A histidine on a loop of purine nucleoside phosphorylase marks the target site, next to a proline and a valine. The site also takes in a short strand, helical surfaces and a second loop with exposed backbone. The binder is a helical minibinder of 64 residues.

Target sequence: MQYVLISACLLGHPVRYDGRSAPRDHEVLARWRDEGRIVPVCPEVAGGMPIPRPPAEIEPGADAAAVLGGRARVMAVSGEDATVPFVHGAQLALAAARERGIRIAVLKEGSPSCGSGYVYDGSFSGQRQPGVGVTAQLLADAGVRVFSEWQWTEAAACLARLEAGDGL

Starting binder sequence: NKKEERKEFLDILFEQFKLAFTYYGKMLSYEEVVKKYLENVKKALSKKEYKILEKRAWKWAKKQ

The structures described here are computed, and each effect on binding is a prediction drawn from the modelled interface, not a measurement. Every variant makes one substitution in the best design so far and is compared with that design.

Q: Binder N40, in helix 2, hydrogen-bonds to the backbone of target G48, rests against M49 and P50, and pairs its own backbone with that of I51. Does N40Y affect how the binder binds?

A: It seems to: predicted binding weakens greatly, and N40 stays. The tyrosine cannot be placed reliably, so its contacts are unknown. Probably a small amide fits against this loop's backbone where a large ring cannot.

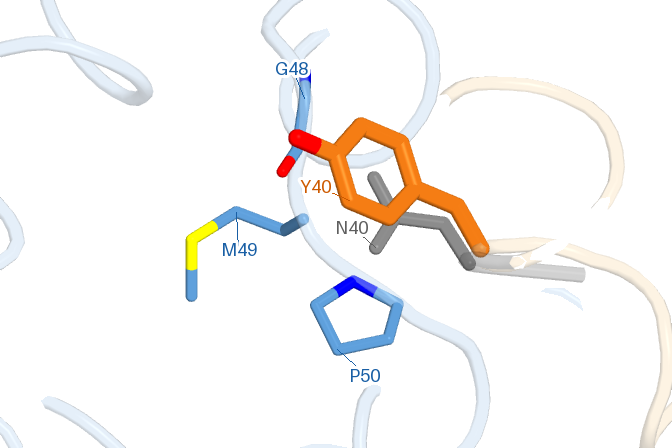
N40Y near target G48, M49 and P50, with the old side chain in gray, the new one in orange and target residues in blue. Only one of the repeated predictions is pictured each time, with dashes for its possible hydrogen bonds; the text goes by what most predictions agree on, which may be fewer bonds.

Q: Binder I12, in helix 1, lies against target H13 and P40. Should the I12F variant be considered a downgrade?

A: No, it is a large predicted upgrade, and I12F is carried forward. Phenylalanine keeps those partners and adds target A8 and V41. Elsewhere, binder F9 reaches target V15, while binder E8 and Y37 ease away from target H13 and V45, respectively. The ring likely fills a hollow that isoleucine leaves partly empty.

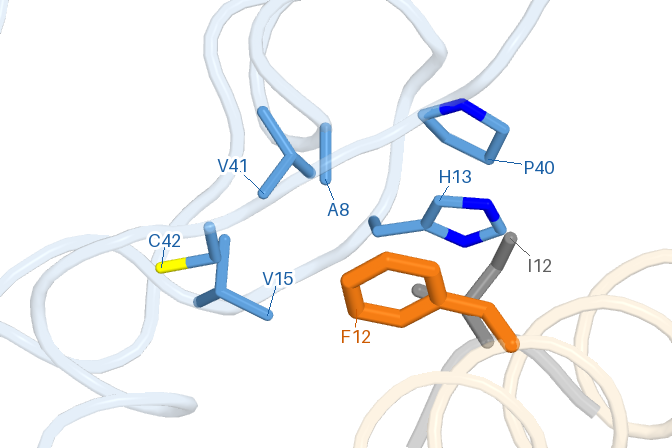
I12F among target A8, H13, V15, P40, V41 and C42.

Q: Binder F12 now touches target A8, H13, P40 and V41. Would the binder bind better or worse after F12Y?

A: Neither, it is expected to be similar, so F12 stays. Tyrosine keeps target A8, H13 and P40, gives up V41 and hydrogen-bonds to the backbone of C42. Binder Q16 shifts from target V41 to A46. The new bond may only repay the cost of taking a hydroxyl out of water.

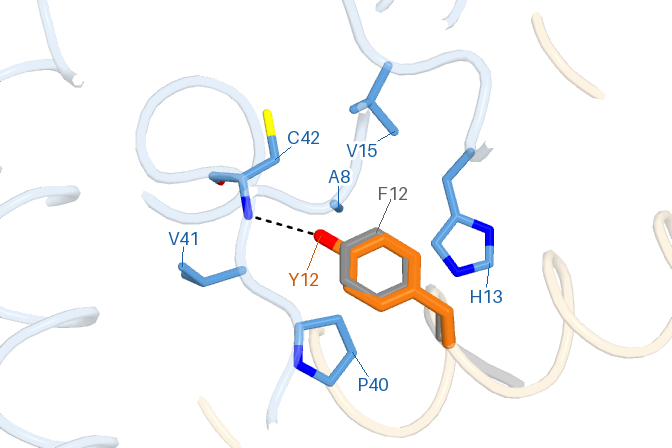
F12Y among target A8, H13, V15, P40, V41 and C42.

Q: Binder R56, in helix 3, has no lasting contact with the target. Could R56M cost the binder some of its grip?

A: No, the modelled grip stays as before, and R56 is retained. Methionine makes no steady contact either, which is presumably why losing the charge matters little.

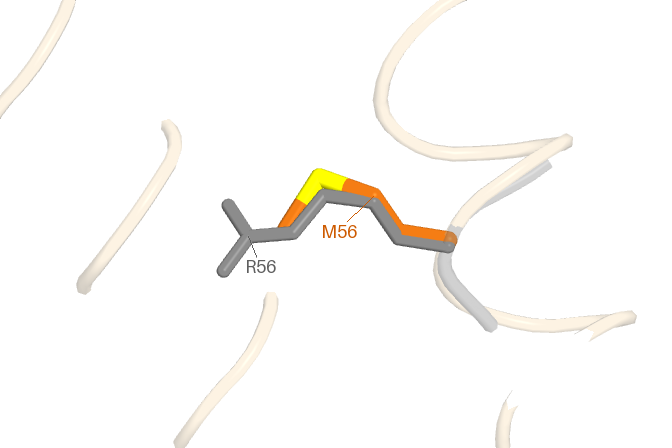
R56M, with no target residue close enough to be drawn.

Q: Binder L19, in helix 1, sits against L92 and A96 on a target helix. Can you tell me whether L19V affects binding?

A: It seems to: computed binding weakens, so L19 stays. Valine only grazes target L92 and no longer reaches A96. Both side chains are nonpolar, which suggests that leucine's extra length is what lets it bridge the gap between the helices.

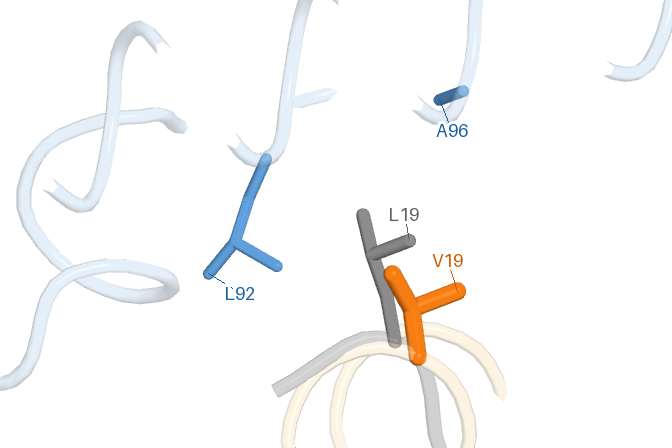
L19V beside target L92 and A96.

Q: The binder's own V41, in helix 2, just brushes target V45 and I51. Is V41I a downgrade from the best design so far?

A: No, it is predicted to be essentially a lateral move, and valine remains. Isoleucine touches the same target residues just as lightly, so its added carbon apparently buries little more surface.

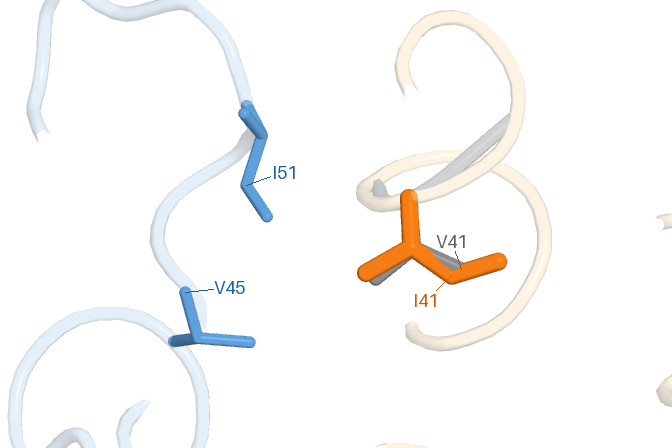
Binder V41I near target V45 and I51.

Q: Binder Q16, in helix 1, leans on target V41 and hydrogen-bonds to the backbone of C42. Would binding be better or worse after Q16M?

A: Better, by prediction, and Q16M joins I12F in the best design so far. Methionine gives up the hydrogen bond but stays against target V41, and binder Y37 regains target V45. A flexible nonpolar chain may suit this largely hydrophobic spot better than an amide, which must shed water to enter it.

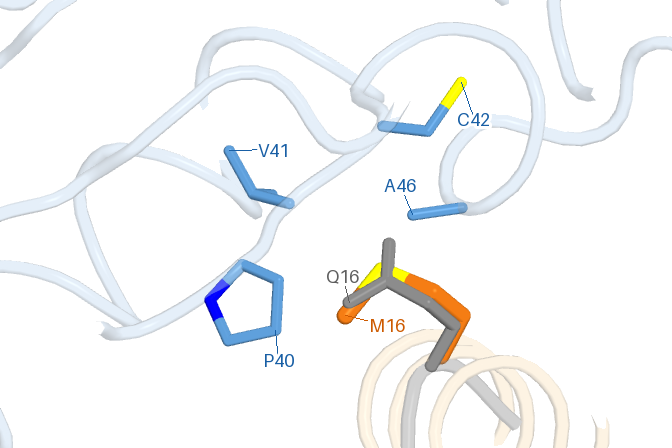
Q16M beside target P40, V41, C42 and A46.

Q: Binder L13, in helix 1, makes only glancing contact with target V45. Could L13F cost some grip on the target?

A: Yes, the predicted grip loosens sharply, and L13 stays. Phenylalanine reaches target P14, V15 and I51, but other contacts rearrange. Binder F9 trades target V15 for G12, binder F12 trades target C42 for V15, and binder Y24 loses its hydrogen bond to the backbone of target G47. The ring may act as a wedge, gaining its own contacts at the expense of the wider fit.

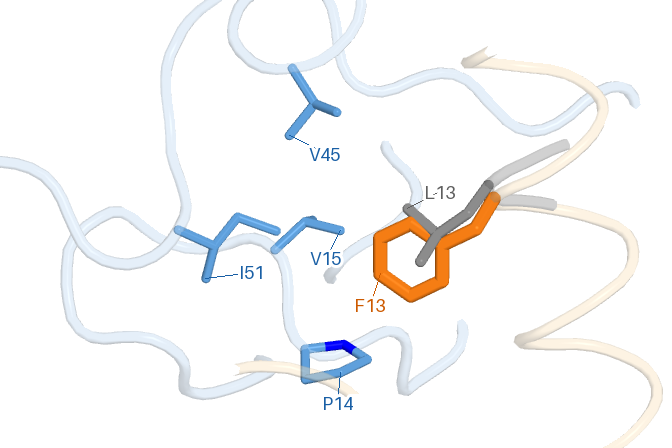
L13F among target P14, V15, V45 and I51.

Q: Binder Y23, in helix 1, lies across target H88 and L92. Does Y23L make a difference to binding?

A: It seems to: modelled binding improves, and Y23L is carried forward. Leucine touches the same target residues, and binder A20 now meets target A46. The smaller side chain perhaps lets helix 1 settle closer to the target.

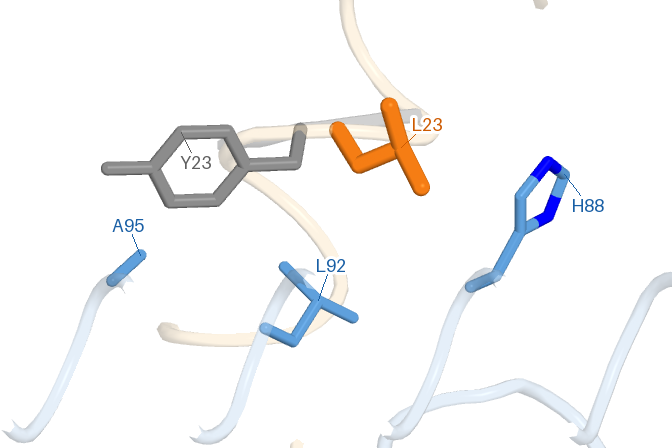
Y23L beside target H88, L92 and A95.

Q: Binder V41 still only skims target V45 and I51. Should the V41M variant count as a step down?

A: No, the prediction is a step sideways, and valine is kept. Methionine sits more fully against both residues, while binder F12 gains target V15 and binder M16 gains target V45. These added contacts do not explain the unchanged result.

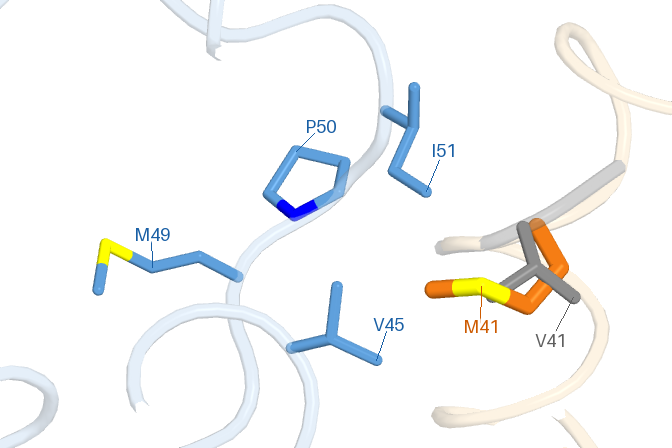
Binder V41M near target V45, M49, P50 and I51.

Q: Binder K43, in helix 2, rests on target P52. Would the binder do better or worse with K43A?

A: Neither, predicted binding is similar, and K43 stays. Alanine comes just within reach of target I51 and P52. The lysine's contact with the proline therefore seems to contribute little.

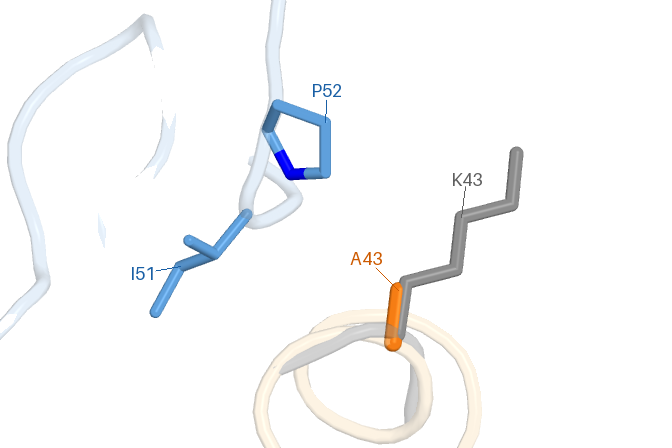
K43A beside target I51 and P52.

Q: Binder E8, in helix 1, now touches target H13 only faintly. Could E8V loosen the binder's hold?

A: No, the computed hold is about as before, and E8 remains. Valine also just brushes target H13, probably too lightly for a nonpolar side chain to offer any advantage.

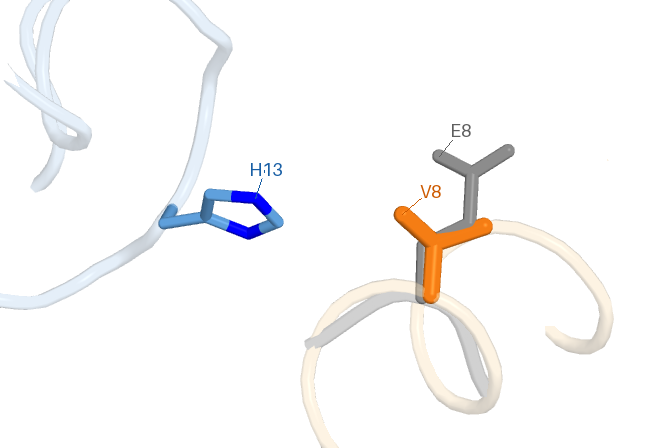
E8V near target H13.

Q: Binder M16 lies against target V41. Can you tell me whether M16W changes binding?

A: It seems to: predicted binding becomes far weaker, so M16 stays. Tryptophan hydrogen-bonds to the backbone of target P40 and contacts V41, A46, L92 and A96. However, binder A20 leaves target A46, binder Y37 leaves target V45, and binder Y24 loses its hydrogen bond to target H88. Much bulkier than glutamine or methionine, tryptophan likely props the surfaces apart.

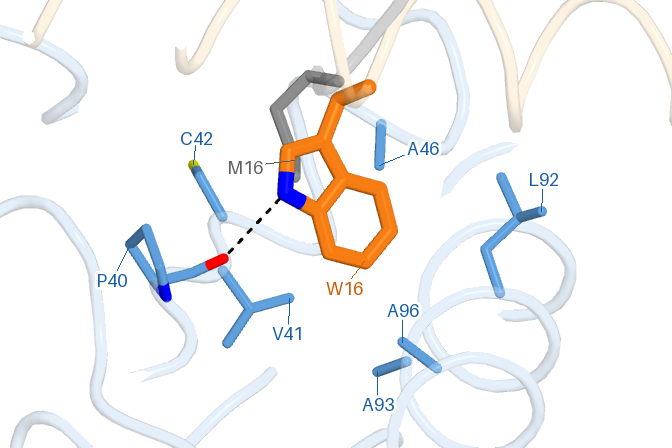
M16W among target P40, V41, C42, A46, L92, A93 and A96.

Q: Binder L23 sits on target H88 and L92. Should L23K be considered a downgrade from the best design so far?

A: Yes, it is a predicted downgrade, and L23 is retained. Lysine keeps target L92 but loses H88, and binder Y24 also loses its hydrogen bond to that histidine. A long, charged side chain seems to cover this patch less well than a compact, nonpolar one.

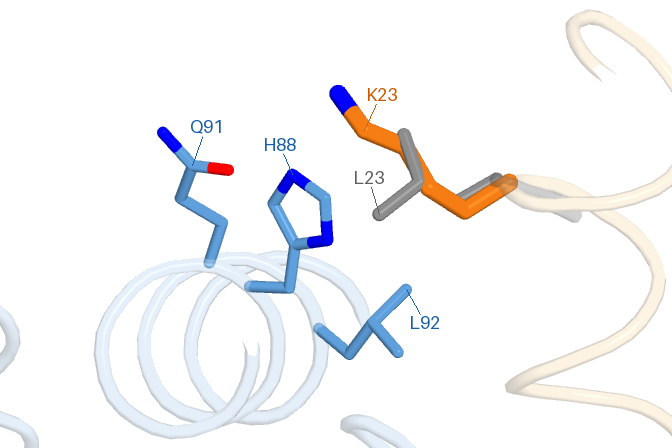
L23K beside target H88, Q91 and L92.

Q: Binder K3, near the start of helix 1, has no steady partner on the target. Would binding be better or worse after K3E?

A: Neither, it is expected to be much the same, and K3 stays. Glutamate finds no partner either, so the charge reversal is probably too distant to matter.

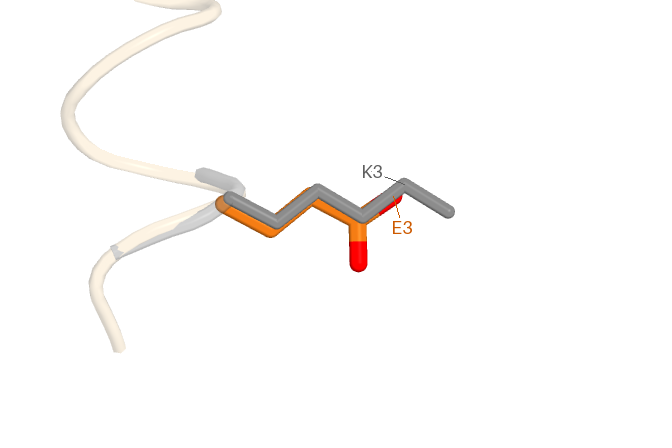
K3E, with no target residue near enough to be shown.

Q: Binder E8 grazes target H13. Could E8Y cost the binder any grip?

A: No, the predicted grip holds steady, and E8 is kept. Even a tyrosine ring makes only slight contact with target H13. With glutamate, valine and tyrosine faring alike, the position appears to lie on a tolerant rim of the interface.

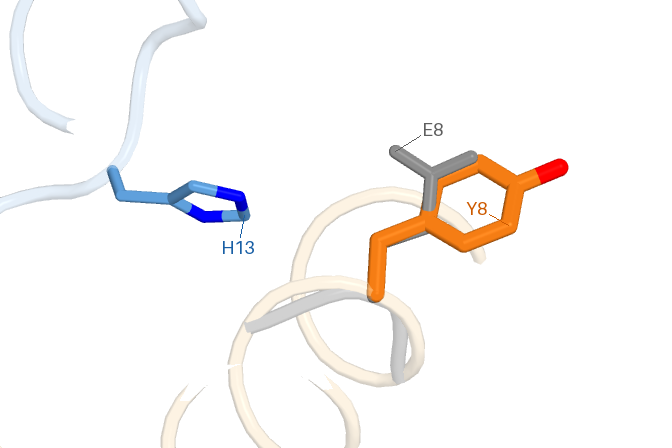
E8Y near target H13.

Q: Binder V41 remains in light contact with target V45 and I51. With M16 and L23 now in the binder, does V41I affect binding?

A: It doesn't appear to: modelled binding is again similar, and valine stays. Isoleucine still only skims those residues. Taken with the methionine variant, this suggests that modest changes in nonpolar bulk matter little here.

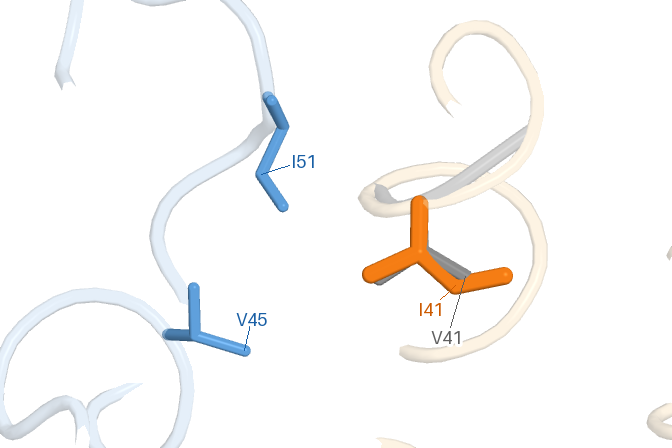
Binder V41I beside target V45 and I51.

Q: Binder L23 covers target H88 and L92. Is the L23I variant a downgrade?

A: No, it is computed to be essentially a lateral move, so L23 stays. Isoleucine keeps both partners, and binder M27 comes into contact with target H88. Being equal in size and similarly nonpolar, leucine and isoleucine probably do the same job here.

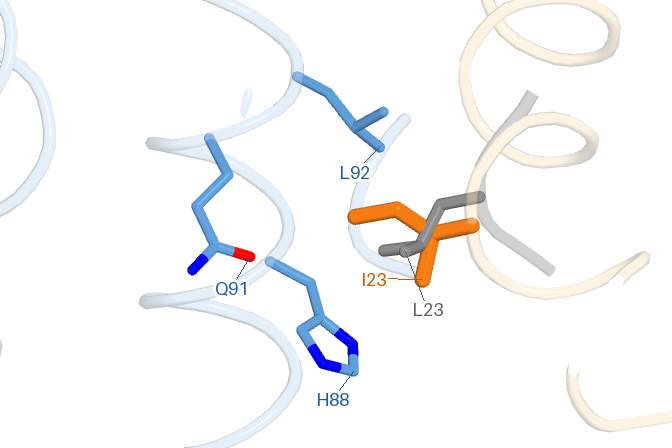
L23I beside target H88, Q91 and L92.

The best design overall carries I12F, Q16M and Y23L, and it is predicted to bind far better than the starting design, with a confidently modelled interface.

Final binder sequence: NKKEERKEFLDFLFEMFKLAFTLYGKMLSYEEVVKKYLENVKKALSKKEYKILEKRAWKWAKKQ

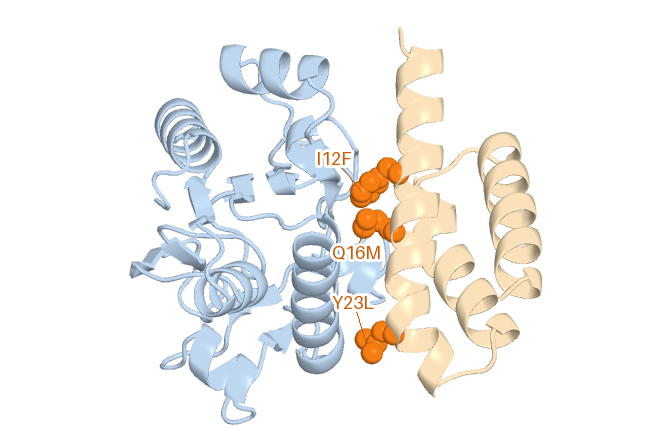
The whole final complex, with the target in pale blue, the binder in pale orange and the side chains that differ from the start as orange spheres.

Q: What does this target want from a binder?

A: The predictions favor a mostly nonpolar face on helix 1, with each side chain sized to its place. Binder position 12 does best with an aromatic ring, phenylalanine or tyrosine, against target A8, H13 and P40. Position 16 favors flexible methionine against target V41, position 19 favors leucine's reach to target L92 and A96, and position 23 favors leucine or isoleucine over target H88 and L92. On helix 2, the predictions favor keeping N40, which hydrogen-bonds to the target loop's backbone at G48 and I51.

Other binder residues complete the modelled interface, although no variant tests them. F9 covers target H13, P14 and V15, and Y24 hydrogen-bonds to target H88 and the backbone of G47. Binder A20, Y37 and A44 meet target A46, V45 and I51, respectively.

The predictions most strongly disfavor the large rings tried at binder positions 13, 16 and 40. They also argue against shortening position 19 to valine or placing lysine at 23, while the substitutions tried at 3, 8, 41, 43 and 56 make little difference. Added bulk appears to help where it fills available room, as at position 12, and to hurt where it displaces the packing and hydrogen bonds around it.